# Side-chain replacements in a minibinder against flagellar FliJ

The target, flagellar FliJ protein from Clostridia: MATFRFSLQKLLDIRIDKEEESKLKLMEAQRLQMEAEAKLNSLRQKYDKYNTIDTDLSVVEKKIKNNYMNALVRSINDAQDDCVKKNEIVDSCRNDLKTKQIERKTVEIIKDKKYEAFKKEEDRKEQAQLDEFALYAYVRNTERG

The starting design, an 89-residue minibinder: GPESRRLKNEAADVVEEILEAQLRLENLEEELAAKGDDGGILGAIADTKARLAALKAEFNPIYKQFVAAGDTSPEAKEAKVIFHDVINS

Backbone model:
């Protein structure tokens, strides 16, 4: 029984490896995106908490609170900018992965075509052997009888 | 149907030749990096790039005919995405 051999298998293996590398890069980018979103959420929760604590404060205490809240707003804006940057990186990684998947599938289409041609030829050879055996058995029985 | 399948197979034959030339180019560029221009490697690279350009020029009209055949099957849709990438790479 013949074994299927694919002349571009090394190229396919390279493309599979490149796709896997792209998957790992996407996963890391997504991890960093989630981390940035968690930081932004934490800062917004702090802002909401301190925005409602405001009774019977001295002039000095009000100034200190206002300075802290202003610093917190700046931190929130920075965290928002970081989230945008992380989202852009995730989108870039998604596009790269899509490209690598297409490149791998391109080689797979060729492999599938070659495999179908191989299987068709193996089926033809097997049928020819069966037909030859049937003819031989018929002739032998006819001659003996 | 049969025209769309014939065009897909014809396109795939040219894609196979493109892939073989790309692999050869990758091997030649790796060899150039390792050994420099020893034994005419730069010439072989130029020849392989010229072959790739010729193959893409052969591929383009086949791809356009395949798209024009209007096959909406999932297999044809996947092939169109892949062939579009070959044209634009």

The site on FliJ was mostly helical and brought together two stretches of the chain, S7 to R15 and T99 to K114. Hydrophobic target residues such as L8, L11, I14, I102, V107, I109 and I110 lay among the charged K10, R15, E103, K105, K113 and K114. The binder faced this surface with helices 1 and 3.

All structures and changes in binding reported here were predicted, and none was measured. Each mutant was made from the best design so far and compared with it, and a replacement was carried forward only if it ranked higher.

## Helix 3 and the target surface around I102

The first mutant carried I82L, in binder helix 3, where the isoleucine rested against target K105, T106 and I109. It ranked lower than the starting design. The model could not place this mutant reliably, so there were no new contacts to interpret. Leucine matches isoleucine in size and is similarly hydrophobic but branches farther from the backbone, which suggested that shape mattered here.

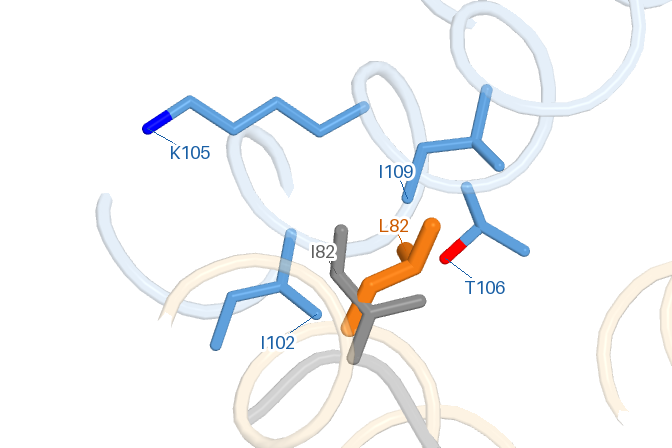
I82L laid onto the earlier design's pose, with the old side chain in gray, the new one in orange and target I102, K105, T106 and I109 in blue. Dashes in these pictures mark polar contacts in a single prediction; the text counts only contacts that most of the models share.

D85H replaced an aspartate a turn farther along helix 3, which touched target I102 and sat close to the negative charge of target E103. By the model, this mutant was far more likely to bind, and it became the best design so far. The histidine lay against both I102 and E103. Relief of the repulsion between two acidic side chains was a likely reason, although this mutant alone could not separate that from any benefit of the ring.

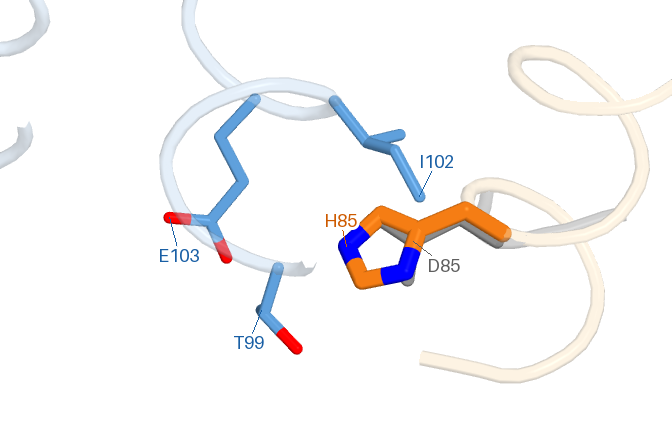
D85H beside target T99, I102 and E103.

With H85 in place, V81L enlarged another helix 3 side chain in contact with target I102. The ranking was essentially unchanged, and valine stayed. The leucine only grazed I102, while binder E78 came into contact with target K105. The extra carbon apparently found no useful surface to cover.

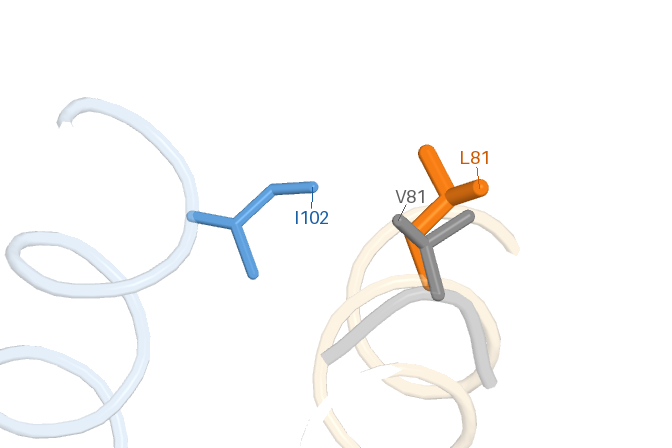
V81L next to target I102.

## The middle of helix 1

In binder helix 1, E16V replaced a glutamate that lay against target I110 and formed a salt bridge with target K114. The result was a far poorer predicted binder. Valine still touched I110 but no longer reached K114. Elsewhere, binder Q22 gained a hydrogen bond to target R15, but binder D13 lost its salt bridge with target K113, and binder K8 and N9 lost their contacts with target I109 and K113, respectively. Glutamate probably suited the position because its carbons could cover I110 while its charged tip paired with the lysine.

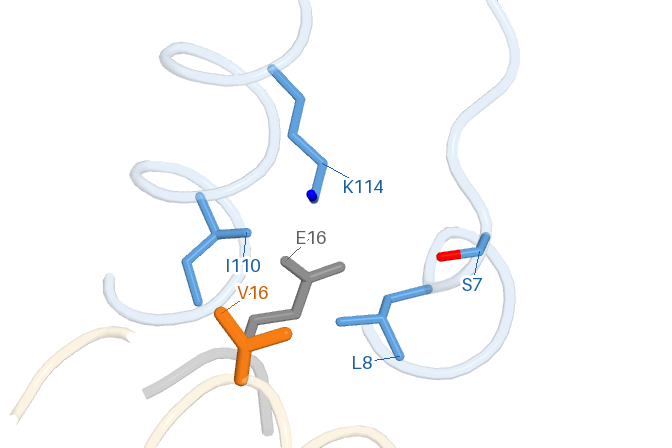
E16V with target S7, L8, I110 and K114.

L19Q changed a helix 1 leucine that sat among target L8, L11, V107 and I110. This mutant ranked far lower and was set aside. The glutamine hydrogen-bonded to target R15 and touched T106 and I110, and binder E20 met target L8, but position 19 lost L8, L11 and V107. A hydrogen bond seemed poor compensation for putting a polar amide in a hydrophobic patch that spanned both stretches of the site.

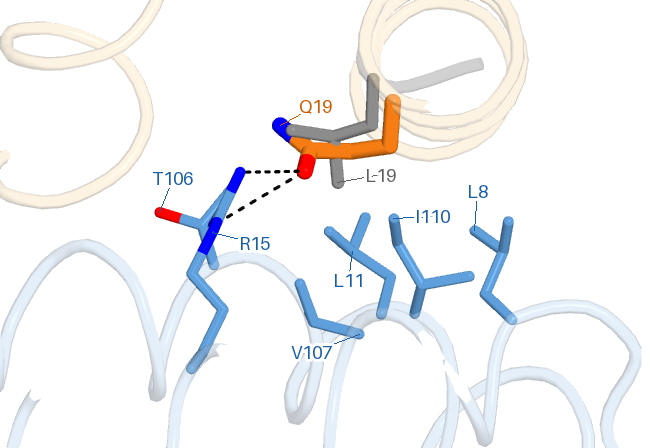
L19Q among target L8, L11, R15, T106, V107 and I110.

## Positions facing target E103 and K114

H85T put a small, neutral side chain in place of the helix 3 histidine that contacted target I102 and E103. The mutant was about as likely to bind, by the model, so H85 was retained. Threonine touched only I102. On helix 1, binder E20 and L23 met target L8 and binder Q22 hydrogen-bonded to target R15, while the contacts of binder K8 and N9 lapsed. The ring appeared dispensable, which pointed to removal of the negative charge as the main benefit of D85H.

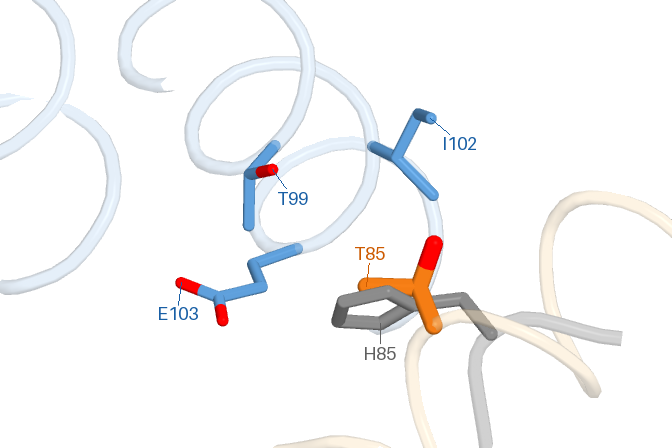
H85T beside target T99, I102 and E103.

E16R reversed the charge of the binder glutamate that covered target I110 and paired with target K114. It ranked far below the best design so far. Arginine kept the I110 contact but brought a positive charge close to K114. Binder E20, Q22 and L23 gained contacts, while K8 and N9 lost theirs. Both valine and arginine had preserved contact with I110 and broken the salt bridge, so the missing charge pair was the likeliest common cause, perhaps compounded here by repulsion.

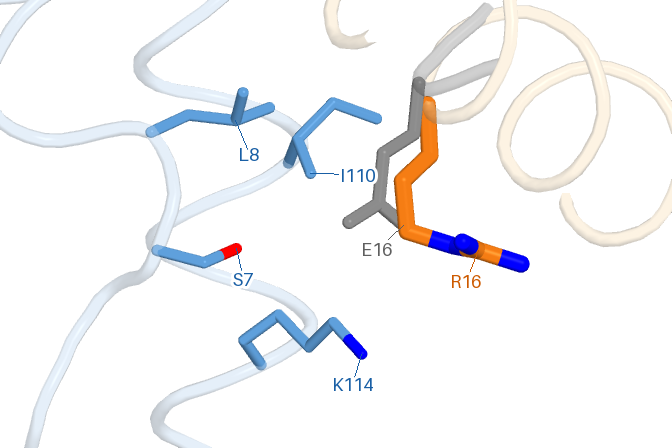
E16R with target S7, L8, I110 and K114.

## A binder loop and the flanks of the site

T72D introduced a negative charge in a binder loop, where the threonine had no consistent contact with FliJ. The ranking hardly moved, and the replacement was not kept. The aspartate made no lasting contact either, and was presumably too far from the target's basic residues to matter.

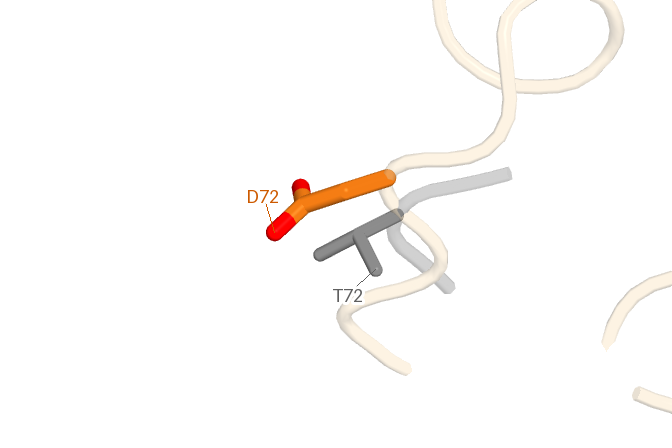
T72D, with no target residue near enough to be drawn.

V81M exchanged the helix 3 valine on target I102 for a longer, flexible side chain. This was neither a better nor a poorer predicted binder, and V81 remained. Methionine kept the I102 contact, while binder E78 met target K105 and binder I82 met target I109. With valine, leucine and methionine all ranking alike, the position seemed tolerant of different hydrophobic shapes.

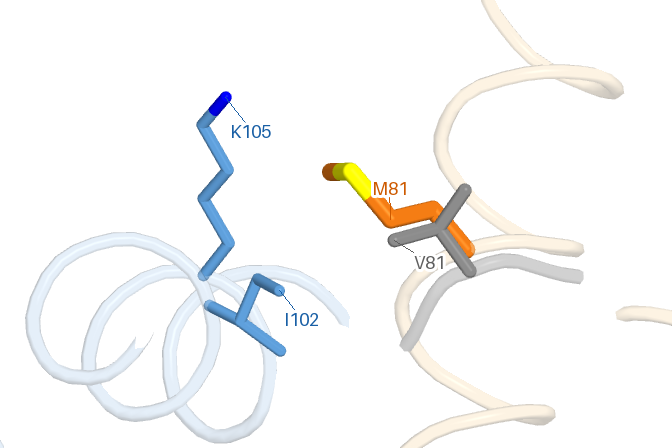
V81M near target I102 and K105.

N9D placed an acid early in helix 1, where the asparagine touched target K113. The mutant ranked about level with the best design so far and was not carried forward. Aspartate stayed against K113 and made a backbone hydrogen bond to it. Target I109 gained a contact with binder I82 and lost one with binder K8. Despite the neighbouring lysine, no salt bridge appeared, which may explain why the charge added nothing evident.

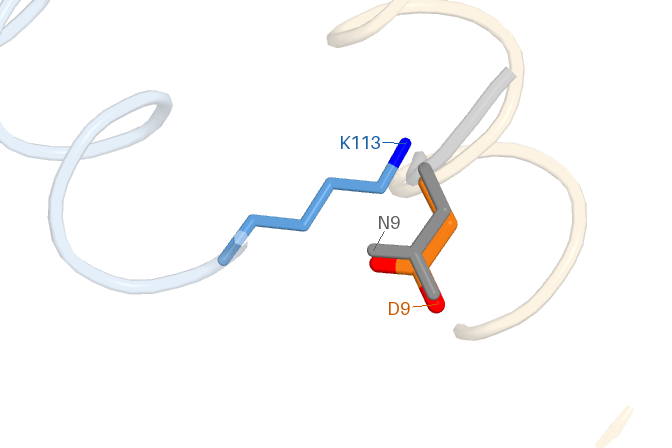
N9D next to target K113.

## Along the faces of helices 1 and 3

H85N substituted an amide for the binder histidine lying on target I102 and E103. Predicted binding was much the same, and histidine was kept. Asparagine touched I102 alone. The helix 1 contacts shifted as they had with threonine, and binder E78 lost a salt bridge with target K105. Asparagine is close to aspartate in shape but uncharged, so its matching histidine strengthened the inference that the original charge had been the liability.

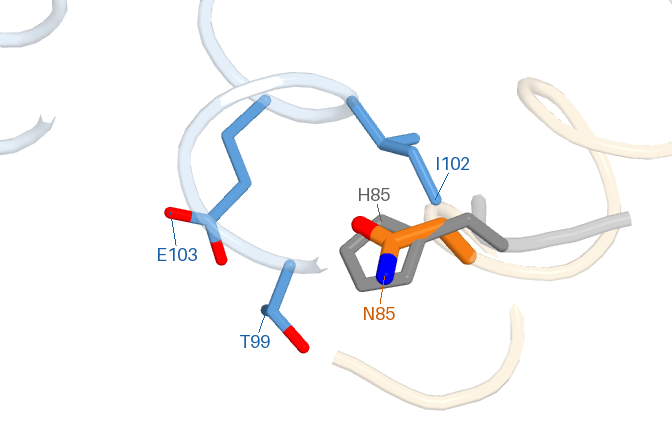
H85N beside target T99, I102 and E103.

L19F brought an aromatic ring to the helix 1 position surrounded by target L8, L11, V107 and I110. The model rated this mutant far less likely to bind, and leucine stayed. No dependable arrangement of the complex emerged, so contacts could not explain the drop. One reading was that the rigid ring was too bulky for the space. Together with L19Q, it suggested that the patch required both hydrophobic character and a close fit.

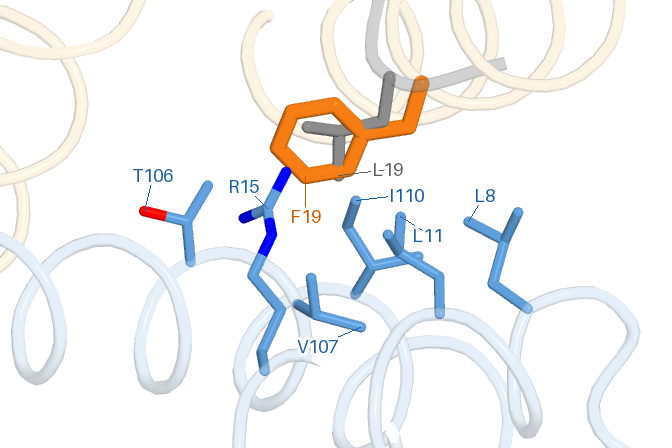
L19F among target L8, L11, R15, T106, V107 and I110.

N9W replaced the binder asparagine beside target K113 with tryptophan. There was no appreciable change in rank, so N9 was retained. The indole touched target K113 and extended to E116, and binder R5 formed a salt bridge with that same target glutamate. These additions lay at the margin of the site, where exposure to water may have limited their value. Amide, acid and aromatic side chains had now served about equally here.

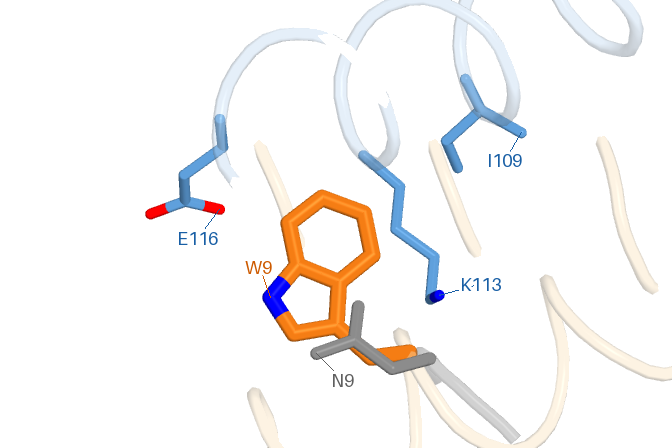
N9W with target I109, K113 and E116.

I82K put a positive charge on helix 3 where, in the best design so far, isoleucine contacted target K105 and T106. A far poorer predicted binder resulted, and it was dropped. As with I82L, the model found no trustworthy placement, leaving the cause uncertain. Both replacements removed isoleucine's branch near the backbone, and lysine may have paid a further price for bringing its charge toward target K105.

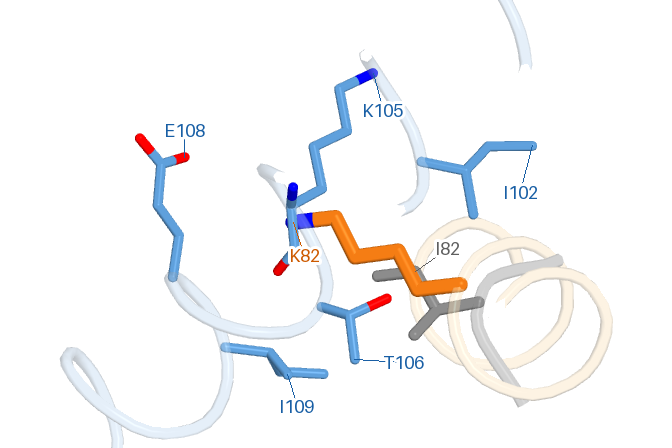
I82K laid onto the earlier design's pose, with target I102, K105, T106, E108 and I109.

## Helix 1 opposite target I110 and I14

A12Y enlarged a helix 1 alanine that only brushed target I110 and K113. The mutant ranked higher and became the best design so far, now carrying Y12 and H85. Tyrosine lay against target I109, I110 and K113. Binder E20 and E78 gained contacts with target L8 and I109, respectively, and binder N27 hydrogen-bonded to target K10. Binder K8 left target I109, and binder I82 left target K105. The ring probably covered hydrophobic surface that alanine had been too short to reach.

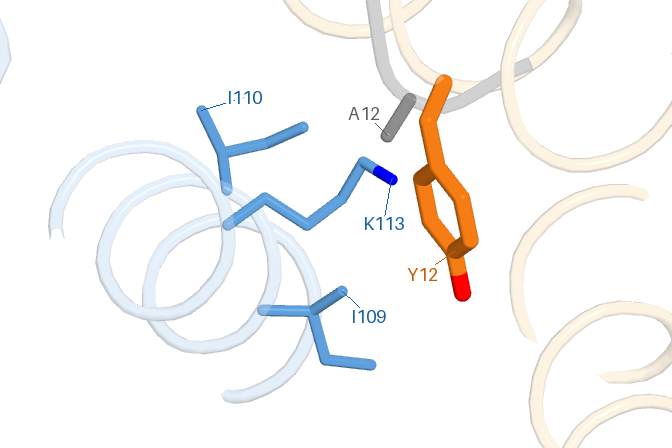
A12Y with target I109, I110 and K113.

E26I, farther along helix 1, replaced a glutamate that made only glancing contact with target L11 and I14. By the model, the mutant was more likely to bind than the best design so far, and the replacement was kept. Isoleucine settled against target I14. A nonpolar side chain presumably suited this hydrophobic neighbour better than a carboxylate, which is costly to remove from water.

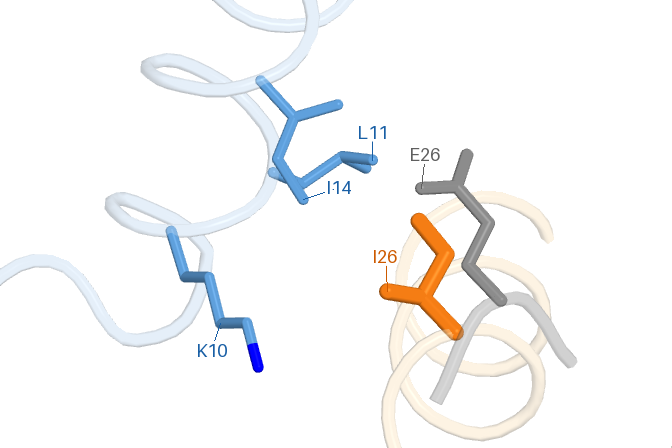
E26I near target K10, L11 and I14.

## The whole interface

The best design overall combined A12Y, E26I and D85H. It ranked far higher than the starting design, and its interface was predicted with confidence.

Its sequence: GPESRRLKNEAYDVVEEILEAQLRLINLEEELAAKGDDGGILGAIADTKARLAALKAEFNPIYKQFVAAGDTSPEAKEAKVIFHHVINS

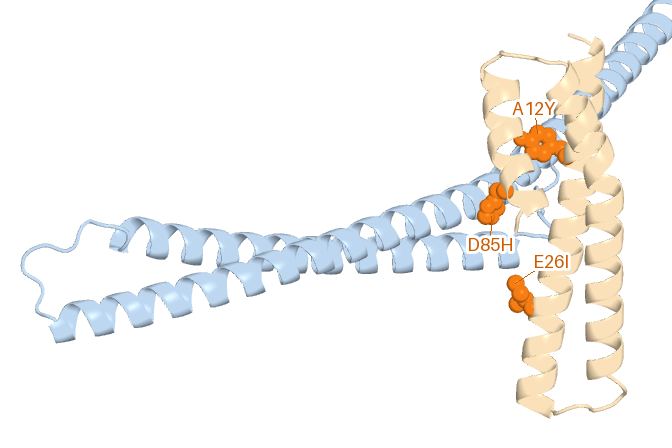
The whole final complex, with the target in pale blue, the binder in pale orange and the side chains changed by A12Y, E26I and D85H as orange spheres.

The predictions favored a binder with closely fitting aliphatic side chains at two positions: L19, among target L8, L11, T106, V107 and I110, and I82, against target T106 and I109. They also favored glutamate at binder position 16, paired with target K114. Around these, they preferred a tyrosine at 12 over target I109 and I110, a hydrophobic side chain at 26 against target I14, and a neutral one at 85 beside target E103. Binder H85 hydrogen-bonded to E103 in the final complex, although threonine and asparagine had ranked about as well when tried.

The predictions disfavored an acid at binder position 85, loss of the salt bridge at 16, a polar or bulky aromatic residue at 19, and lysine or even leucine at 82. The replacements tried at 9, 72 and 81 made little difference, even when they added contacts. Overall, the model favored covering FliJ's hydrophobic surface with side chains of matching shape while keeping like charges apart.